# An antibody Fv against a DUF4224 domain-containing protein

The target is a DUF4224 domain-containing protein from Betaproteobacteria.

Target sequence: MNPTLTASELEAITGYRTPSRQLQTLHDRGFTRAYRNRLGEVVLERPHYDAVCRGEYARTNQTRPTVNTTFLRRAA

Starting Fv, with heavy (HC) and light (LC) chains each numbered sequentially: VH: EVQLVESGGGLVQPGGSLRLSCAASGFTFSTYIQHWVRQAPGKGLEWVASILSYSGYTSYADSVKGRFTISADTSKNTAYLQMNSLRAEDTAVYYCARLLRTPSSDSDIVHYPYYWGQGTLVTVSS VL: DIQMTQSPSSLSASVGDRVTITCRASQSIDPFLAWYQQKPGKAPKLLIYSASNLQSGVPSRFSGSRSGTDFTLTISSLQPEDFATYYCQQYPGAGFALTFGQGTKVEIK

Predicted structure:
């Protein structure tokens, strides 16, 4: 299993090809550890992806430290 | 042309097992995601499971986790759904659907035309 | 998870009427919403993808639109063959789940 999501997986889950739109979409959906590397490619670690999808990773207003975040489902 | 054909449905007792297949033909390029979606009689559409073609990563609806397993065999261009510990509420028509990987285009938005099979009926009767 | 709230659950209309069906997403899904038509005993047929794009072979009386998290399917002049159930569907979702609205049954008076 790849430690990070592949380019094709990122396109599939974000609906965009452009790294900046991919990253913004991921951040908006609570994937706060997603980032762009030196090549401008989006990096999303699979353990982080899995935790967010299970509702185990907290979204936080803090940008530091990156530990102990909780994702909340918002009421409409 | 492009066709998805589900098979393997039938009548099974509660607690039983069944394996569905989704054979694809007419495809000349890769699939992003393969899905199983079901529809109970007189009810709406319910997503069941997905598998990503490039990584083999799988995801399941809470209602089937631990009981159903999605898999794919790229050499046979076929996806499978292994259904164990079947319950009456699993009775439904099961559809497979595929999101194909389209070639790059001028658009930033990835186009997602889905292809669907015609469905296979699973009846779980006590 | 993303919830799709579709309304109405059913409606009756006459041939020639303008029909609108709405779906609301519980959070932003950008334009990634599809509309399907399903007739009894048949698989869902794609009508609209990416909120407003008409699928090839679908009559131009069908159109889709988006306003924020509200999406609308419009049939400009209802025809007898449009008697069916219509579903909205979010794609792709977090965790690759597909989320469907509960459906709208359109009945011809």
């Amino acid at each position: 299993m790849n430690p990070t999501l592949t380019a094709s997986e990122l396109e599939a889950i974000t609906g965009y090809r452009t790294p900046s739109r991919q990253l913004q979409t991921l951040h908006d959906r609570g994937f706060t550890r997603a980032y762009r590397n030196r090549l401008g490619e989006v990096v999303l670690e699979r353990p982080h992806y899995d935790a967010v999808c299970r509702g185990e990773y907290a979204r936080t207003n803090q940008t530091r430290p990156t530990v102990n975040t909780t994702f909340l489902r918002r009421a409409a | 042309e492009v066709q998805l054909v589900e098979s393997g449905g039938g009548l099974v007792q509660p607690g039983g097992s069944l394996r569905l297949s989704c054979a694809a033909s007419g495809f000349t390029f890769s699939t992003y995601i393969q899905h199983w979606v079901r529809q109970a009689p007189g009810k709406g559409l319910e997503w069941v499971a997905s598998i990503l073609s490039y990584s083999g990563y799988t995801s399941y609806a809470d209602s089937v986790k631990g009981r159903f397993t999605i898999s794919a065999d790229t050499s046979k261009n076929t996806a499978y759904l292994q259904m164990n510990s079947l319950r009456a509420e699993d009775t439904a028509v099961y559809y497979c659907a595929r999101l194909l990987r389209t070639p790059s285009s001028d658009s930033d938005i990835v186009h997602y035309p889905y292809y669907w099979g015609q469905g296979t009926l699973v009846t779980v009767s006590s | 998870d993303i919830q799709m709230t579709q309304s109405p659950s059913s409606l009756s209309a006459s041939v020639g009427d303008r029909v609108t069906i709405t779906c609301r997403a519980s959070q932003s899904i950008d334009p990634f919403l599809a509309w399907y038509q399903q007739k009894p005993g048949k698989a869902p047929k794609l009508l609209i993808y990416s909120a407003s794009n008409l699928q090839s072979g679908v009559p131009s009386r069908f159109s889709g639109s988006r306003s924020g998290t509200d999406f609308t399917l419009t049939i400009s002049s209802l025809q007898p063959e449009d008697f069916a159930t219509y579903y909205c569907q979010q794609y792709p979702g977090a965790g690759f789940a597909l989320t469907f609205g509960q459906g709208t049954k359109v009945e011809i008076k």

Every structure and binding outcome here comes from computation rather than experiment.

## CDR-H2 and the light-chain loops

LC A94F + F96Y, both in CDR-L3, is predicted to be roughly neutral. LC F94 reaches target R29, F31 and C53, which alanine grazed at most, while LC Y96 keeps target I13 but gives up Y49. The pose shifts, and gains may offset losses. The starting design remains the parent.

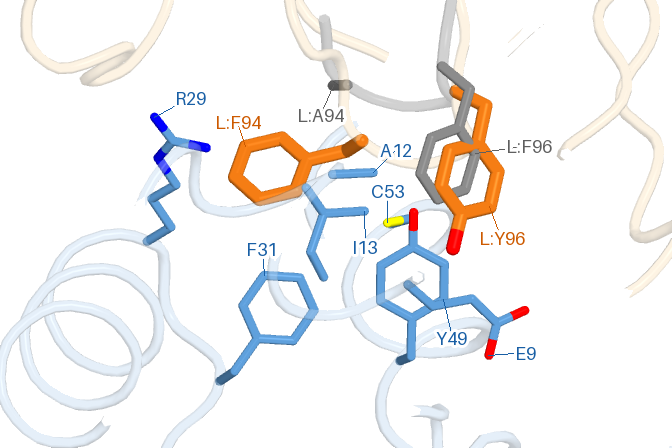
LC A94F + F96Y near target I13, R29, F31 and Y49, with old side chains gray, new ones orange and target residues blue. Dashes in these pictures mark polar contacts in a single prediction; the description keeps to bonds found in a majority of the models.

With HC Y57L + LC P31V, predicted affinity rises, making this the parent. In CDR-H2, the tyrosine lay against target Y49 and D50, hydrogen-bonding to the latter; leucine keeps Y49 and adds E9. LC V31, in CDR-L1, loses proline's faint contact with target Y16. The D50 bond appears dispensable, though neither change is tested alone.

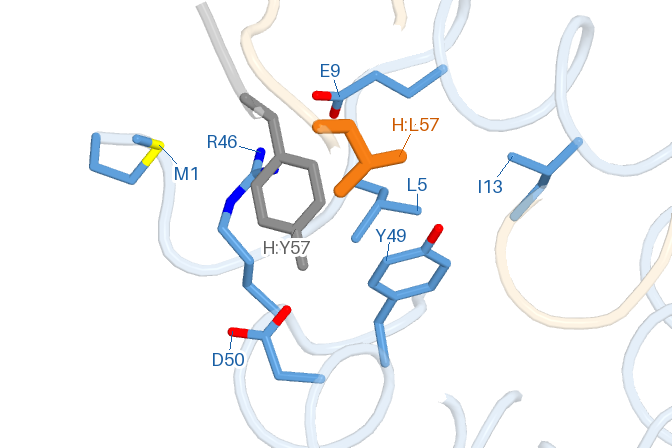
HC Y57L near target E9, Y49 and D50.

The candidate LC F32V + Q90G is predicted to bind more weakly and is dropped. No reliable pose emerges, so any explanation is tentative. Valine probably cannot cover target G15 and Y16 as the CDR-L1 phenylalanine did. LC Q90 had no lasting target contact, but glycine could loosen CDR-L3.

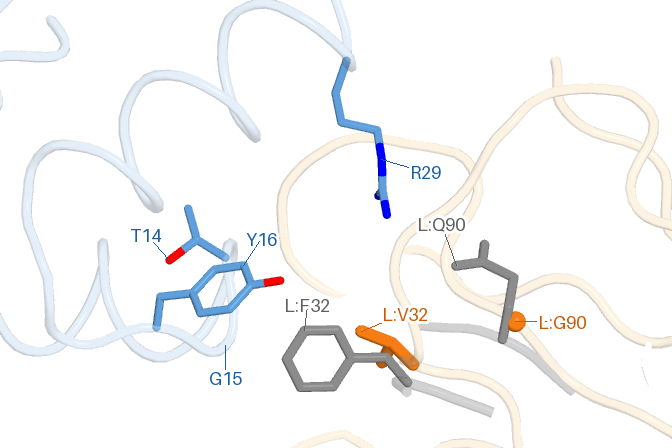
LC F32V + Q90G overlaid on the parent's pose, near target G15 and Y16.

HC S107T + LC Q27L leaves predicted affinity about level, and the parent stays. HC 107, in CDR-H3, bonds to target R17 through its backbone, which either residue can supply. In CDR-L1, leucine loses only a marginal approach to target D28 and R29.

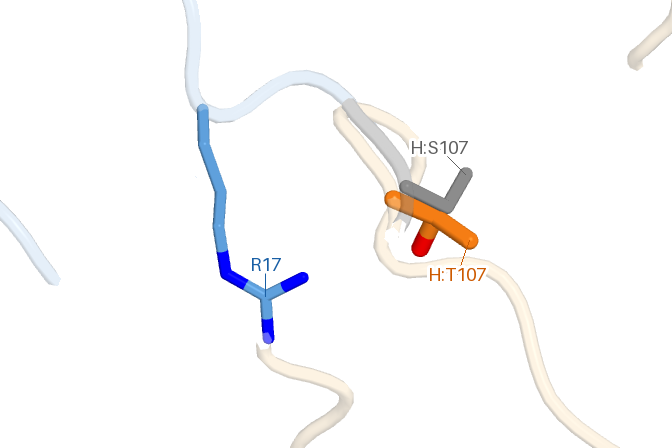
HC S107T beside target R17.

LC P92Y + A97S, in CDR-L3, is predicted to stabilize the complex and becomes the parent. LC P92 rested on target I13 and T14; tyrosine instead packs against and hydrogen-bonds to helical T25 and D28, while its backbone bonds to R29. LC S97 adds a hydrogen bond to target R29 where alanine had no steady contact. Both hydroxyls plausibly suit this polar surface.

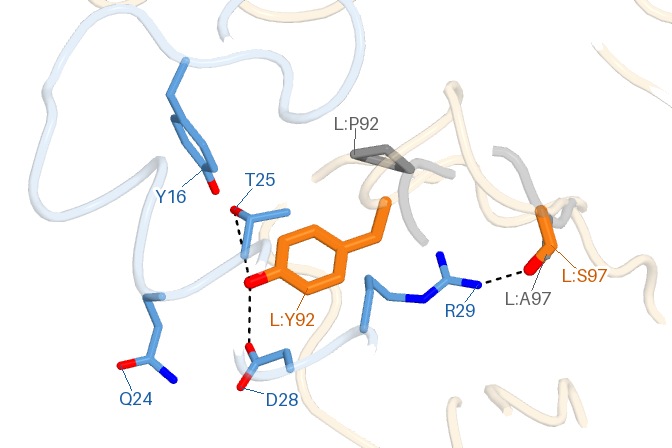
LC P92Y + A97S near target T25, D28 and R29, with the old binder overlaid on the new pose.

## CDR-H3 and the target's G15–T18 loop

HC I109R + LC F32W is predicted to be beneficial, and both changes carry forward. HC R109 lies against target Y16, which isoleucine only brushed, although it also nears the like-charged R21. LC W32 keeps aromatic packing on target Y16 and adds a hydrogen bond that phenylalanine cannot make. Either change could be responsible.

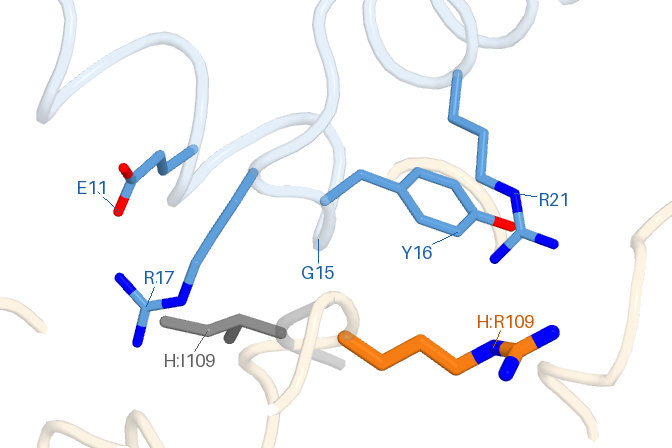
HC I109R near target Y16, R17 and R21.

With HC V110L alone, predicted affinity falls sharply, so the parent stands. This CDR-H3 valine nestled against target G15 and R17, with a backbone-to-backbone hydrogen bond to G15. Leucine holds none of these contacts, the pose moves, and HC D108 loses its bonds to the target R17 backbone. A compact, beta-branched residue may be needed to keep the two backbones paired.

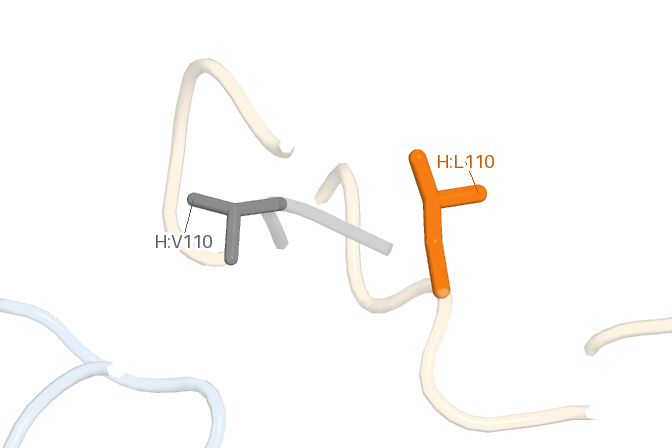
HC V110L, with the old binder overlaid on the new pose and no target residue close enough to draw.

HC V110H + LC G93W is predicted to be strongly deleterious and is discarded. Histidine still touches target G15, but the backbone pairing at both HC 110 and HC D108 disappears. In CDR-L3, tryptophan covers target T25, D28 and R29, where glycine made only glancing contacts. That added surface does not rescue the pair, and the damage again suggests crowding at HC 110.

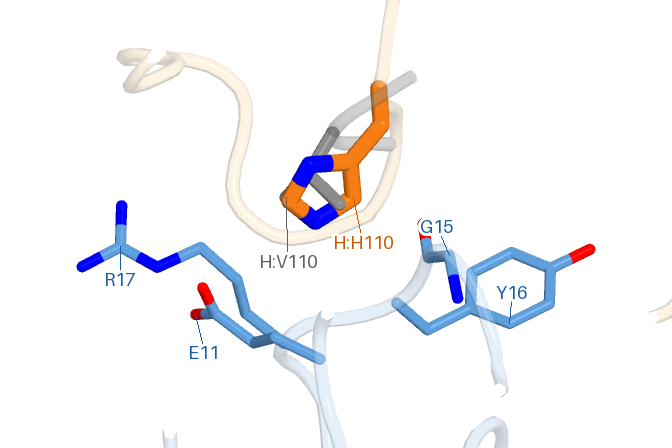
HC V110H near target G15, Y16 and R17.

LC D30Y, in CDR-L1, is predicted to bind much more weakly and is not kept. Aspartate both touched and hydrogen-bonded to target Y16, whereas tyrosine merely skims Y16, Q24 and D28. HC D108 and H111 also lose bonds to the target backbone. A short hydrogen-bond acceptor seems to fit here better than a ring.

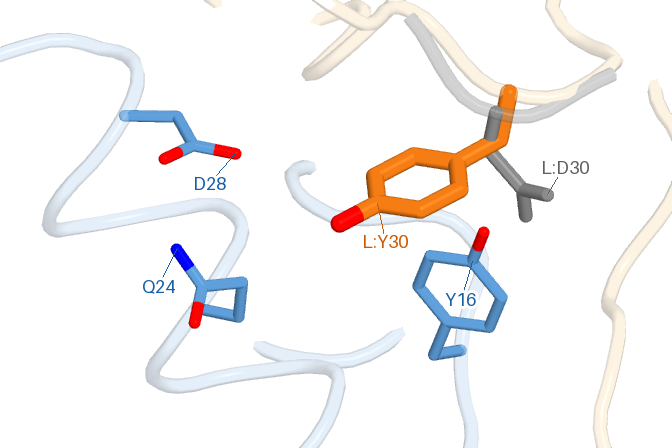
LC D30Y near target Y16, Q24 and D28.

For HC R109I + H111K, both in CDR-H3, predicted affinity falls, leaving the parent in place. Isoleucine retains target Y16 and removes the like-charge pairing with R21. Lysine, however, loses the histidine's hydrogen bond to the target A12 backbone and its contact with G15. That looks the likelier cost, although the changes are not separated.

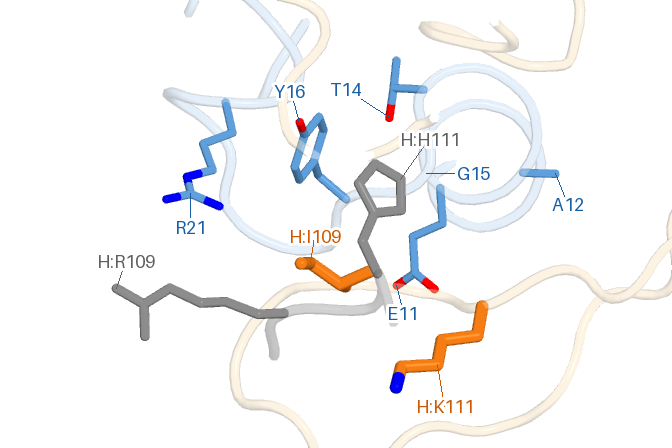
HC R109I + H111K near target A12, G15, Y16 and R21.

## CDR-L3 and target R29

LC S97I is predicted to destabilize the complex, so serine stays. The backbone bond to target R29 survives, but isoleucine has no hydroxyl to make the side-chain bond. LC G95 also loses its backbone pairing with target I13. Despite new contacts elsewhere, the result suggests that the hydroxyl matters.

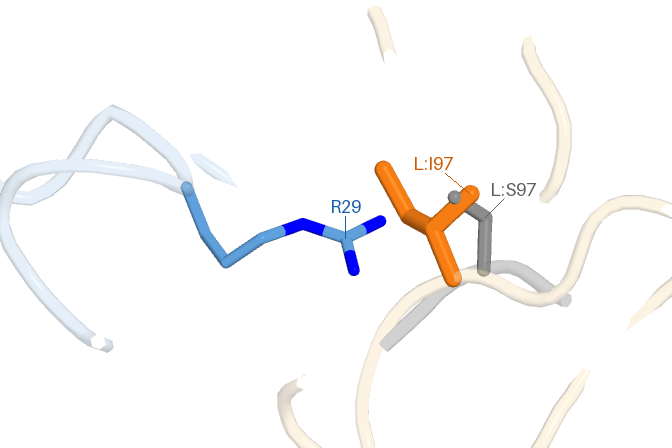
LC S97I beside target R29.

With LC F96V, predicted affinity rises, and this candidate becomes the parent. Phenylalanine touched target I13, L26, R29, F31 and Y49; valine keeps only R29 and F31. Meanwhile HC I33 gains target A12, HC L52 moves from A12 to I13, and HC L57 trades E9 for R46. The smaller residue may let the heavy chain settle better, but the contacts alone do not explain the gain.

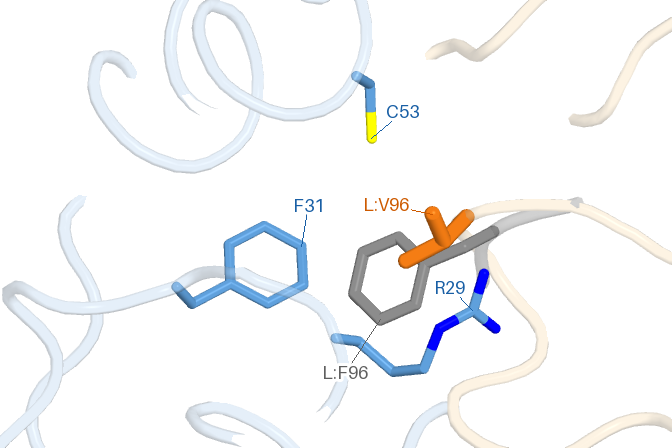
LC F96V near target R29, F31 and C53, with the old binder overlaid on the new pose.

## CDR-H3, CDR-H1 and the light-chain loops

HC V110L + Y112R, in CDR-H3, is predicted to weaken binding greatly and is set aside. Leucine again loses target G15 and R17, arginine loses the tyrosine's contact with target A12, and the pose shifts. HC V110L was already very costly in an earlier parent, so the arginine's share is unclear.

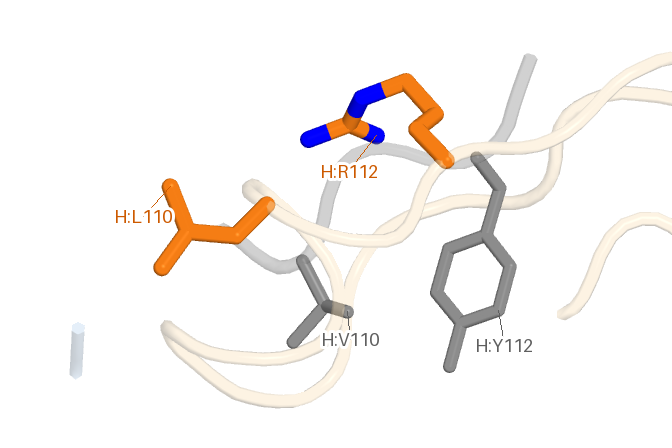
HC V110L + Y112R, with the old binder overlaid on the new pose and no target residue close enough to draw.

HC Q34M + LC L33F is predicted to be neutral, and the parent is unchanged. These CDR-H1 and CDR-L1 positions make no sustained target contact before or after, which probably explains the tolerance.

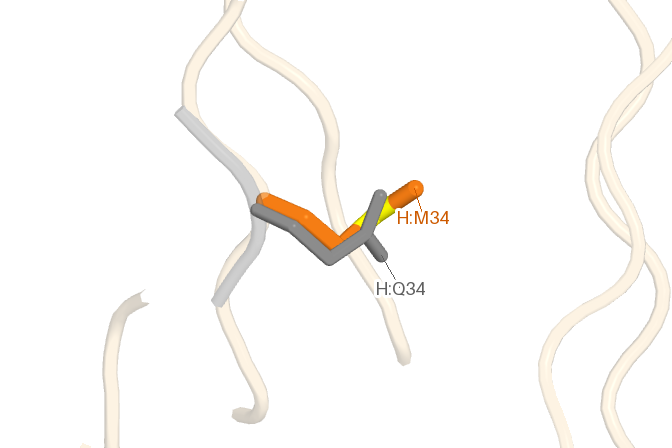
HC Q34M, with no target residue close enough to draw.

With LC Q27K + G93H, predicted affinity falls steeply, and neither change is retained. Lysine grazes target D28 just as glutamine did. Histidine presses against target R29, which glycine hardly reached, while LC I2 and Y92 lose their packing on that arginine. Both candidates with a bulky LC 93 fare badly, hinting that glycine leaves useful room, though each carries a second change.

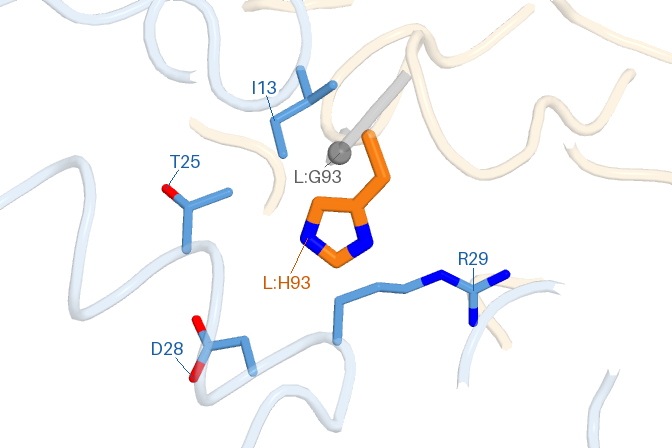
LC G93H near target T25, D28 and R29.

HC R109F + LC D30F is predicted to be highly deleterious and is not adopted. The model finds no dependable pose, so the new contacts are unknown. Both old residues touched target Y16, and phenylalanine cannot replace the hydrogen bond from LC D30, a loss that would echo LC D30Y.

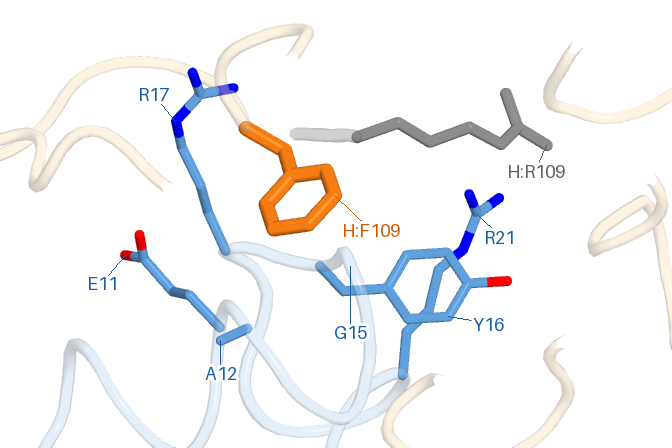
HC R109F overlaid on the parent's pose, near target Y16, R17 and R21.

## What the target wants

The best design carries HC Y57L + I109R and LC P31V + F32W + P92Y + F96V + A97S. It is predicted to bind far more tightly than the starting Fv, with a confidently modelled interface.

Final sequence: VH: EVQLVESGGGLVQPGGSLRLSCAASGFTFSTYIQHWVRQAPGKGLEWVASILSYSGLTSYADSVKGRFTISADTSKNTAYLQMNSLRAEDTAVYYCARLLRTPSSDSDRVHYPYYWGQGTLVTVSS VL: DIQMTQSPSSLSASVGDRVTITCRASQSIDVWLAWYQQKPGKAPKLLIYSASNLQSGVPSRFSGSRSGTDFTLTISSLQPEDFATYYCQQYYGAGVSLTFGQGTKVEIK

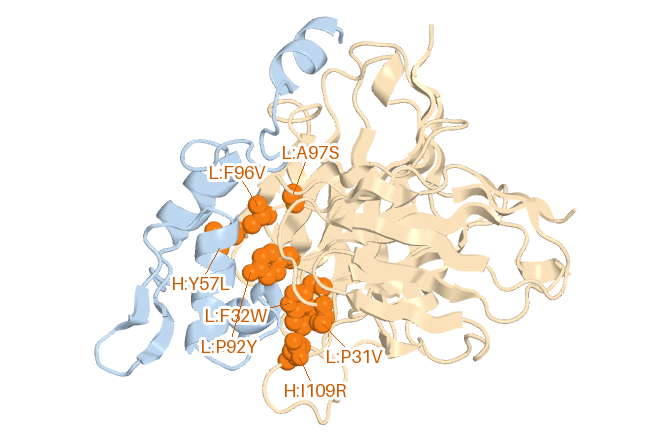
The final complex, with the target pale blue, the binder pale orange and side chains that differ from the start as orange spheres.

At the target's G15–T18 loop, the predictions favor close backbone pairing with CDR-H3. That means a compact valine at HC 110, alongside HC D108, which bonds to target R17 and T18 and forms a salt bridge with R21. Target Y16 is best served by a short acceptor at LC 30 and an aromatic at LC 32, with HC R109 packed nearby. Tryptophan at LC 32 and that arginine are supported only as a pair.

Around target T25, D28 and R29, the predictions favor hydroxyl-bearing side chains, tyrosine at LC 92 and serine at LC 97, with a small hydrophobe at LC 96 against target R29 and F31. Aliphatic HC I33, L52 and L57 cover target A12, I13 and Y49, while HC R101 pairs with target E11.

The predictions argue against enlarging HC 110, placing an aromatic at LC 30 or removing the LC 97 hydroxyl. On weaker evidence from paired changes, they also discourage bulk at LC 93, shrinking LC 32 and replacing HC H111 with lysine.